The target, a stress responsive alpha-beta barrel domain protein from Bacillota, has the sequence: MIQHIVMFKFKESANGKTKAENLREAKEKMMALKDQIPEIQEMEVHFAAEGAAPTNYDYILVSKFNNMEELAIYQKHPAHVAFGKFVTELREPDGRACMDYVL

The starting design, a minibinder of 68 residues, has the sequence: GQVLNEEEFKEFKEDFEEFWEEYRDELKKNGFTKKDFYEIFKYFYYDYKESESKKEFLEMVIKYSNEV

Co-folded model of the target and the binder:
């Protein structure tokens, strides 16, 4: 199986909303993809702990796919691409890290 | 996604086929099927019409597909 990990650093505000509001909206929209994209085997979204270093990432996606082919199907899915546009507006330009590893 | 009237939908279909015909090799190399790209092009059709070029639009779609 493939573990797909993505972390974001969010702007302090975007789209007229605070970081906290944007984090909650992003999580809601991300979790809704699980119902639309059957290739997603597992998906969790978590926020930075209260008191974490302020320079740390704010948002983590922890997701699981059967293989790299199914991960690619997920990434090219229209709903995922639409979410990609949405979250790009919320994160810092340099505020993305990603790792894929075998389980 | 955008809701298109009948005239807009005819224009959209023509624009999609032209774009696919020109960029299909690059789209396939980046892992897009025609079916998935059709739905993406439909969702982002107004973004496409406001883009400076087909290449700029393609780069945007690839960027968003790799974001998450």
């Amino acid at each position: 199986m493939i573990q797909h990990i993505v972390m974001f650093k969010f702007k302090e505000s975007a789209n007229g909303k605070t970081k906290a509001e944007n984090l909650r909206e992003a999580k809601e929209k991300m979790m809704a993809l699980k119902d639309q994209i059957p290739e997603i085997q597992e998906m969790e979204v978590h926020f930075a702990a209260e008191g974490a270093a302020p320079t740390n990432y704010d948002y983590i996606l922890v997701s699981k796919f059967n293989n790299m082919e199914e991960l690619a199907i997920y990434q090219k899915h229209p709903a995922h691409v639409a979410f990609g546009k949405f979250v790009t507006e919320l994160r810092e330009p340099d505020g993305r890290a990603c790792m894929d590893y075998v389980l | 996604g955008q809701v298109l009237n009948e005239e807009e939908f005819k224009e959209f279909k023509e624009d999609f086929e032209e774009f696919w015909e020109e960029y299909r090799d690059e789209l396939k190399k980046n892992g897009f099927t025609k079916k998935d790209f059709y739905e993406i092009f439909k969702y982002f059709y107004y973004d496409y019409k406001e883009s400076e070029s087909k290449k700029e639009f393609l780069e945007m779609v690839i960027k968003y597909s790799n974001e998450v």

The site centres on a largely helical stretch of the target, from Y74 to T88. The binder's second helix lies against target P78, V81, A82 and K85, while its third reaches G84, V87, T88, R91 and R96. The binder's terminal V68 sits in a pocket lined by target F8, M30, H80 and F83.

All structures and binding effects described here come from computation, not measurement. Each mutant carries substitutions in the binder and is compared with the template, the best design up to that point.

Put simply, Y43W is predicted to make the binder hold the target more tightly. The tyrosine, in the second helix, rests against target A82, whereas the broader tryptophan also reaches P78 and A79. This added nonpolar contact may account for the gain. The mutant becomes the template.

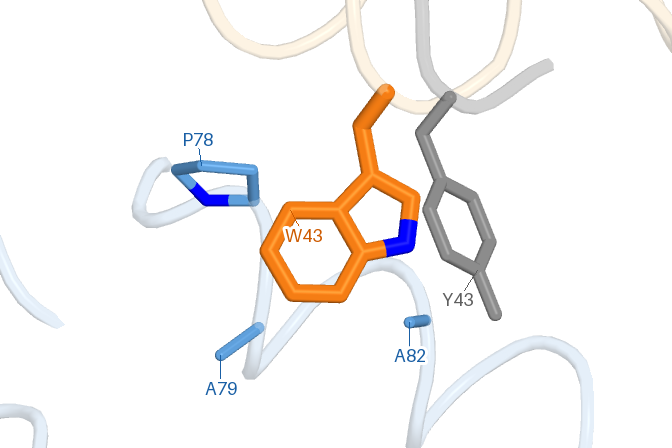
Y43W beside target P78, A79 and A82, with the old side chain gray, the new one orange and target residues blue. Only one of the repeated predictions is pictured each time, with dashes for its possible hydrogen bonds; the discussion ignores those that don't recur across predictions.

Predicted binding, given Y64L and N66K in the third helix, drops. Leucine retains target V81 and K85 but loses the ring's contacts with G84 and T88, while lysine preserves the backbone hydrogen bond to target R96. The lost packing seems to outweigh new hydrogen bonds elsewhere, to target T88 and Y74.

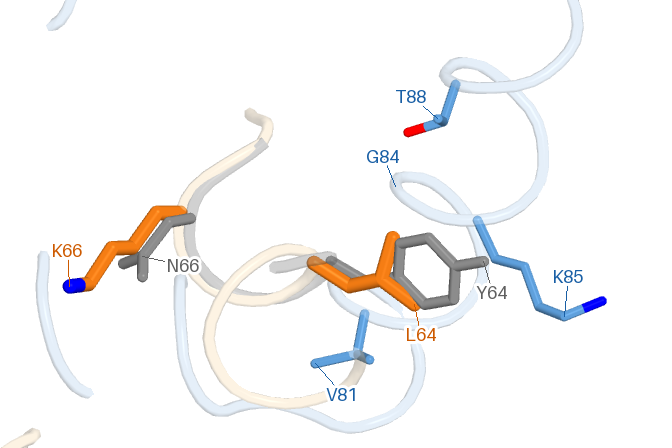
Y64L and N66K, with target V81, G84, K85 and T88.

With S65G installed, the design is modelled as a far inferior binder. The serine only grazes target Q75, K76, H80 and V81, and glycine grazes all but K76, so the contacts explain little. Glycine's flexibility may destabilise the end of the third helix.

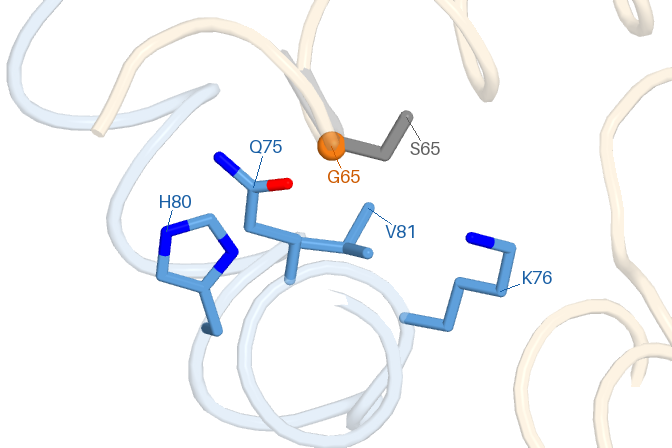
S65G near target Q75, K76, H80 and V81.

With D36W and V68Y, the binder is expected to bind much less tightly. In the template, D36 meets target K76 and V68 occupies the pocket; the mutant cannot be placed reliably. Tyrosine may be too large for the pocket, although the tryptophan could also be responsible.

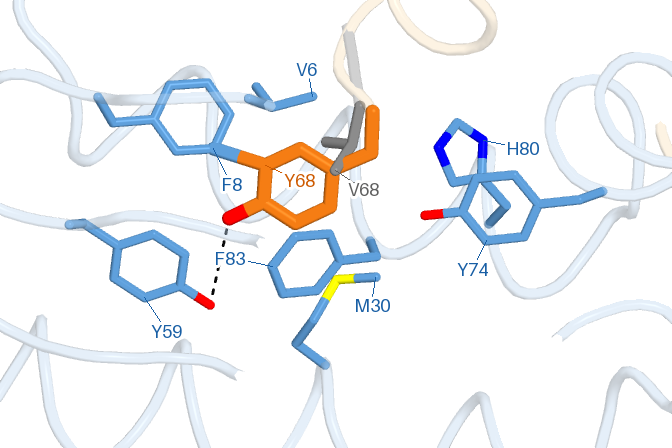
V68Y among target V6, F8, M30, Y59, Y74, H80 and F83.

The computed effect of W43M and S65Y on affinity is strongly detrimental. No dependable arrangement of the complex emerges. The pair removes the ring covering target P78, A79 and A82 and puts a bulky side chain where serine skims the target, and either change could disturb the fit.

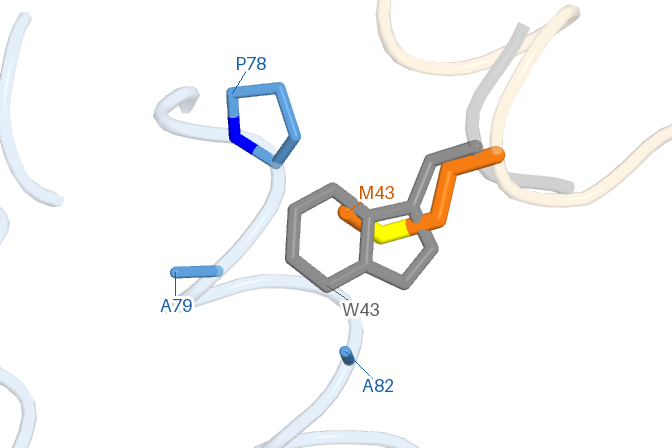
W43M beside target P78, A79 and A82.

When it comes to Y64F and E67D, predicted binding gets much worse. Phenylalanine keeps the tyrosine's packing partners. Aspartate retains the salt bridge to target R91 and the backbone bond to R96, and adds a hydrogen bond to T88, but no longer packs against G84, V87 or R91. Glutamate's length may therefore matter, though the missing tyrosine hydroxyl could contribute.

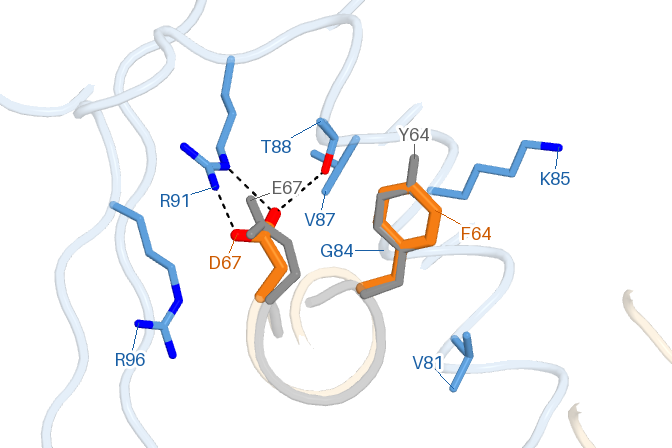
E67D and Y64F, with target V81, G84, K85, V87, T88, R91 and R96.

In short, F44M with Y64L is predicted to loosen the binder's hold. Position 44 trades target V81 and A82 for K85, and leucine again gives up G84 and T88. Binder W43 also loses target P78 and A79, suggesting that the helices settle differently without the two rings, and that new contacts elsewhere do not compensate.

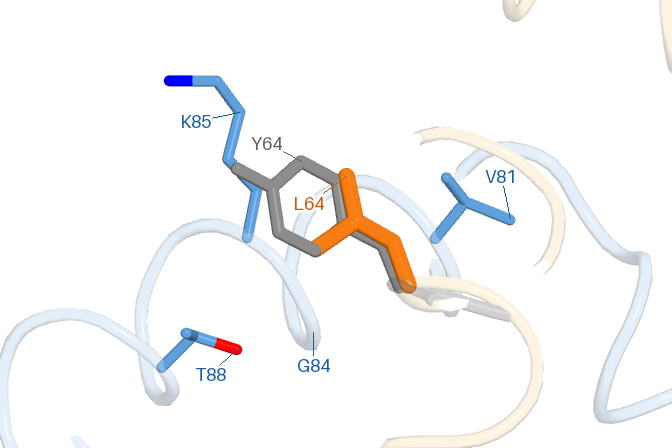
Y64L beside target V81, G84, K85 and T88.

Modelled binding, given F32R and I40K, falls sharply. Binder F32 normally leans on target K76, and I40 on P78 and V81. The mutant's placement is uncertain, but both substitutions exchange nonpolar packing for positive charge, which plausibly suits neither a neighbouring lysine nor a hydrophobic patch.

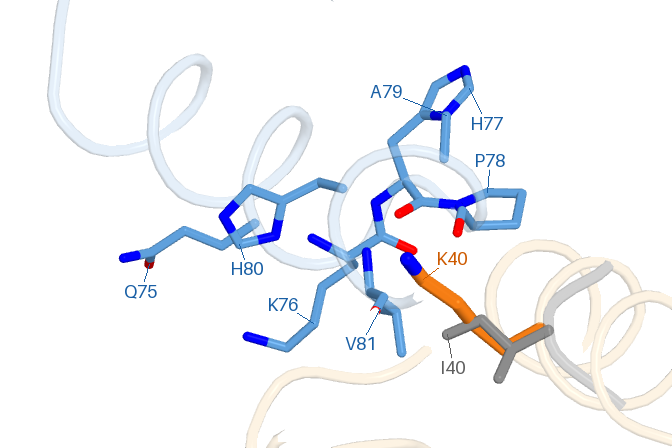
I40K laid onto the template's pose, with target Q75, K76, H77, P78, A79, H80 and V81.

Carrying E39W and V68M, the design is predicted to be an inferior binder. Tryptophan only brushes target P78, against which the glutamate packs. Methionine keeps the pocket contacts and extends to target V6 and L61, while binder E67 loses its packing against target R91. Reaching deeper brings no net benefit in this pairing.

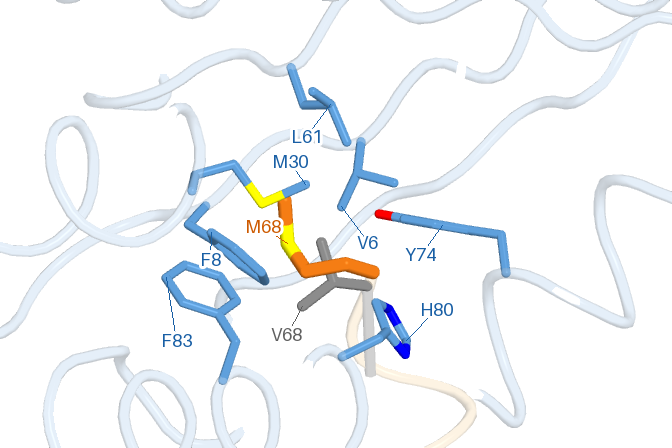
V68M among target V6, F8, M30, L61, Y74, H80 and F83.

With V68N, much weaker binding is expected. Asparagine touches the same pocket residues and forms hydrogen bonds to target Y74 and H80, but the backbone bond to H4 disappears. Burying an amide in largely hydrophobic surroundings probably costs more than the new bonds return.

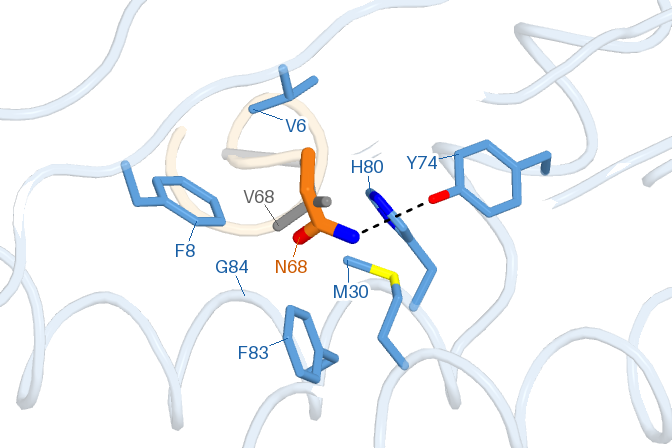
V68N among target V6, F8, M30, Y74, H80, F83 and G84.

For D47W, essentially no effect on affinity is expected. The salt bridge to target K85 gives way to packing against the same lysine, and binder E39 loses touch with target P78. Gains and losses appear to balance, and the template keeps its aspartate.

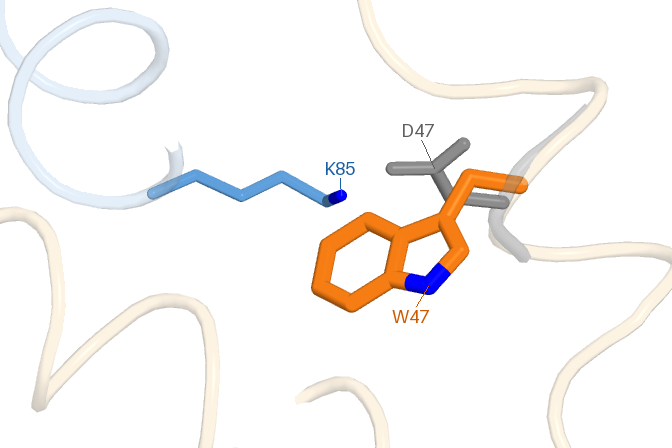
D47W beside target K85.

As for I40T with E67R, computed binding gets far worse, and no trustworthy pose is found. Threonine offers target P78 and V81 less nonpolar surface than isoleucine, while arginine puts a positive charge where glutamate pairs with target R91. Either could underlie the loss.

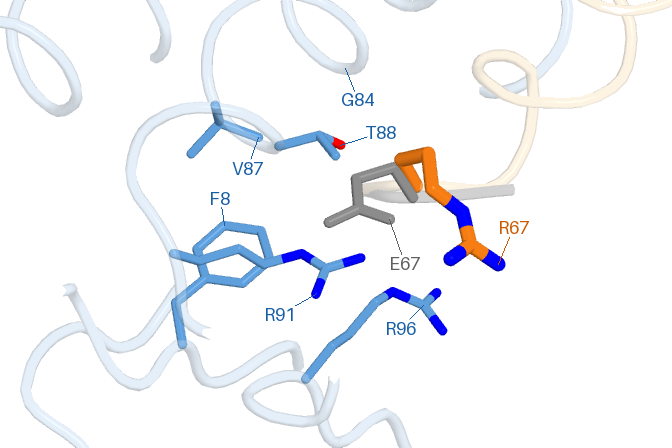
E67R with target F8, G84, V87, T88, R91 and R96.

Put simply, F32Y and Y64F together weaken the predicted grip. Both rings keep their partners, yet binder D36 loses target K76 and binder E39 loses target P78. Adding one hydroxyl and removing another may shift the second helix, but the contacts do not show which change matters.

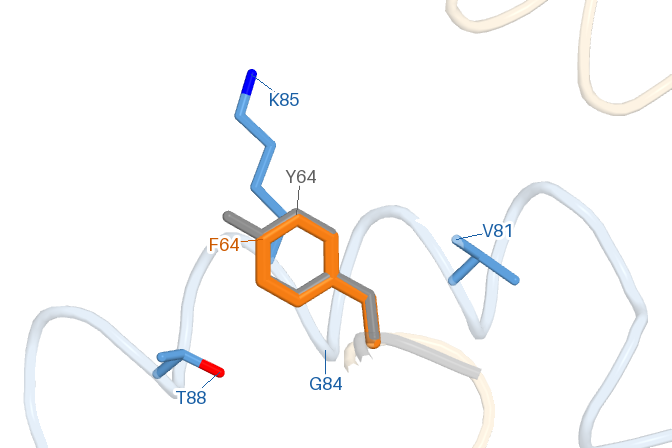
Y64F beside target V81, G84, K85 and T88.

Predicted binding, given S65L and E67L, drops steeply, leaving the mutant without a reliable position on the target. Leucine at 67 cannot form the salt bridge to target R91, and leucine at 65 may crowd a space suited to serine.

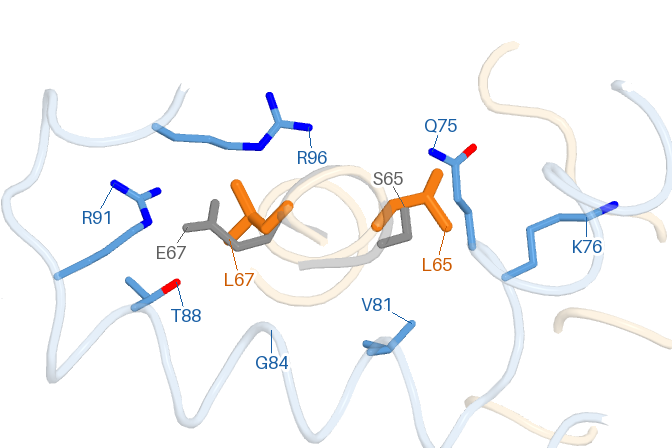
E67L and S65L, with target Q75, K76, V81, G84, T88, R91 and R96.

With Y64L installed alone, the design is modelled as a poorer binder. Packing against target G84 and T88 is lost once more, although binder E67 gains a hydrogen bond to that threonine. This mutant isolates the substitution and supports the inference that a long, flat ring covers the target helix better than leucine.

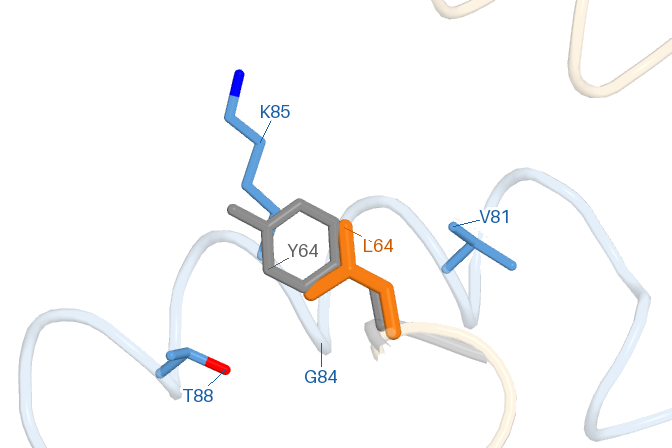
Y64L with target V81, G84, K85 and T88.

With G31Y and V68L, the binder is expected to bind far less tightly. Tyrosine reaches target A72 from a loop where glycine only skirts target K76. Leucine adds target V87 and a backbone bond to H80. However, binder W43 loses target P78 and A79, and binder D36 loses target K76, so the added bulk may displace the second helix.

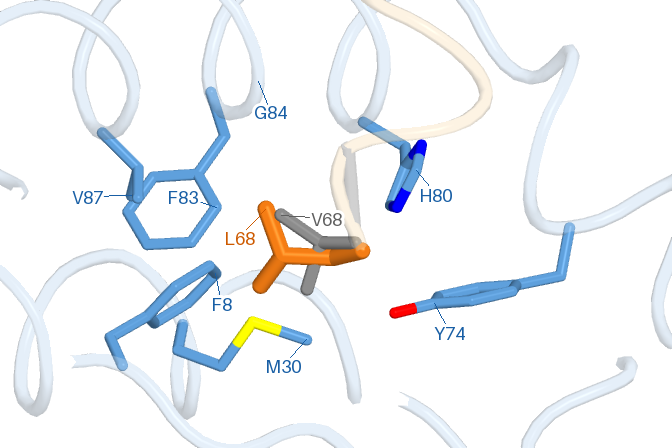
V68L among target F8, M30, Y74, H80, F83, G84 and V87.

The predicted effect of D47E and S65L on affinity is severely detrimental. Glutamate preserves the salt bridge to target K85, leucine now packs against Q75 and K76, and new polar contacts form elsewhere, though binder E39 loses target P78. These contacts do not explain so large a decline, but it fits a preference for serine at 65.

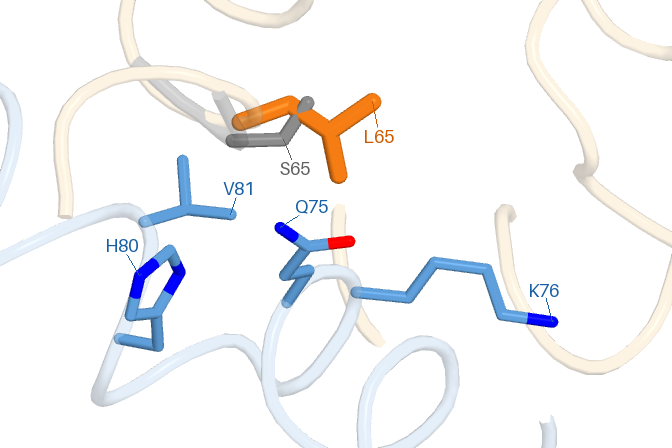
S65L near target Q75, K76, H80 and V81.

When it comes to F41M and E59D, modelled binding gets better. Neither position, in the second and third helices respectively, makes lasting contact with the target before or after, so the interface offers no explanation. An effect on the binder's own fold is possible. Both substitutions join Y43W in the template.

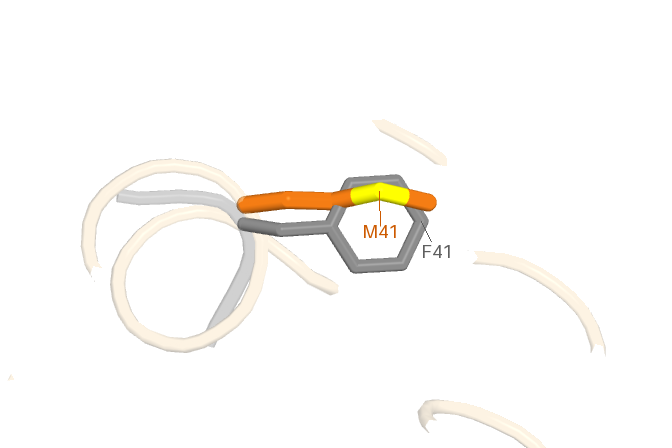
F41M, with no target residue close enough to be drawn.

In short, N30E with W43I is predicted to tighten the binder's hold. Position 30, in the first helix, goes from glancing contact with target K76 to a backbone hydrogen bond with it. Isoleucine keeps target P78 but releases A79. Binder S65 also gains a hydrogen bond to target K76, binder D36 moves from that lysine to target P78, and binder F44 picks up target K85. This wider adjustment may explain the gain, which cannot be assigned to either substitution alone. Both are retained.

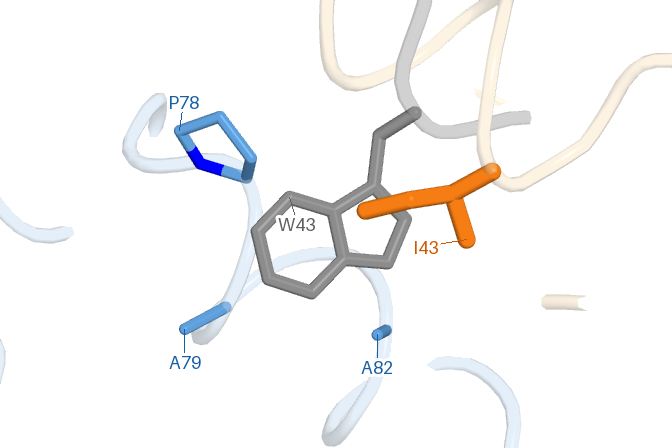
W43I beside target P78, A79 and A82.

The best design thus carries N30E, F41M, Y43I and E59D, and is predicted to bind far better than the starting design, through a confidently modelled interface. Its sequence is: GQVLNEEEFKEFKEDFEEFWEEYRDELKKEGFTKKDFYEIMKIFYYDYKESESKKEFLDMVIKYSNEV

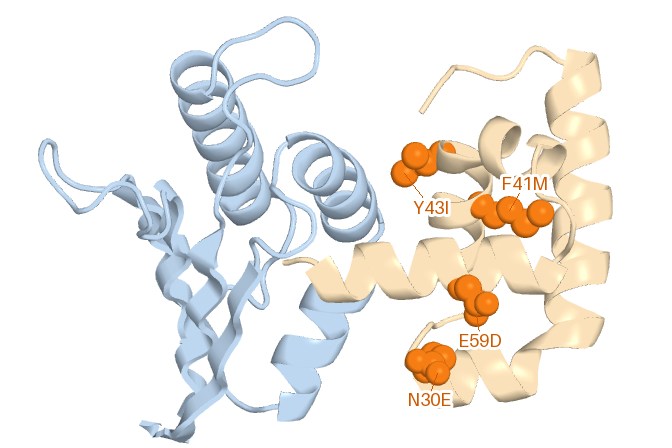
The whole final complex, with the target pale blue, the binder pale orange and side chains that differ from the start as orange spheres.

For this target, the predictions favor a binder anchored by its C-terminal residues. They prefer tyrosine at 64, lying across target V81, G84, K85 and T88; serine at 65, close to target K76; glutamate at 67, long enough to pack while pairing with target R91; and a compact, nonpolar valine at 68 in the pocket. Backbone hydrogen bonds to target R96 and H4 complete this anchor.

Elsewhere, they favor nonpolar side chains at binder positions 32, 40, 43 and 44, covering target K76, P78, V81 and A82. Position 43 need not be aromatic, at least alongside binder E30, and position 47 can meet target K85 with either aspartate or tryptophan. The clearest substitutions to avoid are leucine at 64, glycine at 65 and asparagine at 68. Larger residues at 65 or 68, polar ones at 40 and replacements for the glutamate at 67 are also disfavored, although that evidence comes only from paired substitutions. Added contacts alone are a poor guide, since several mutants gain them and are still predicted to bind less well.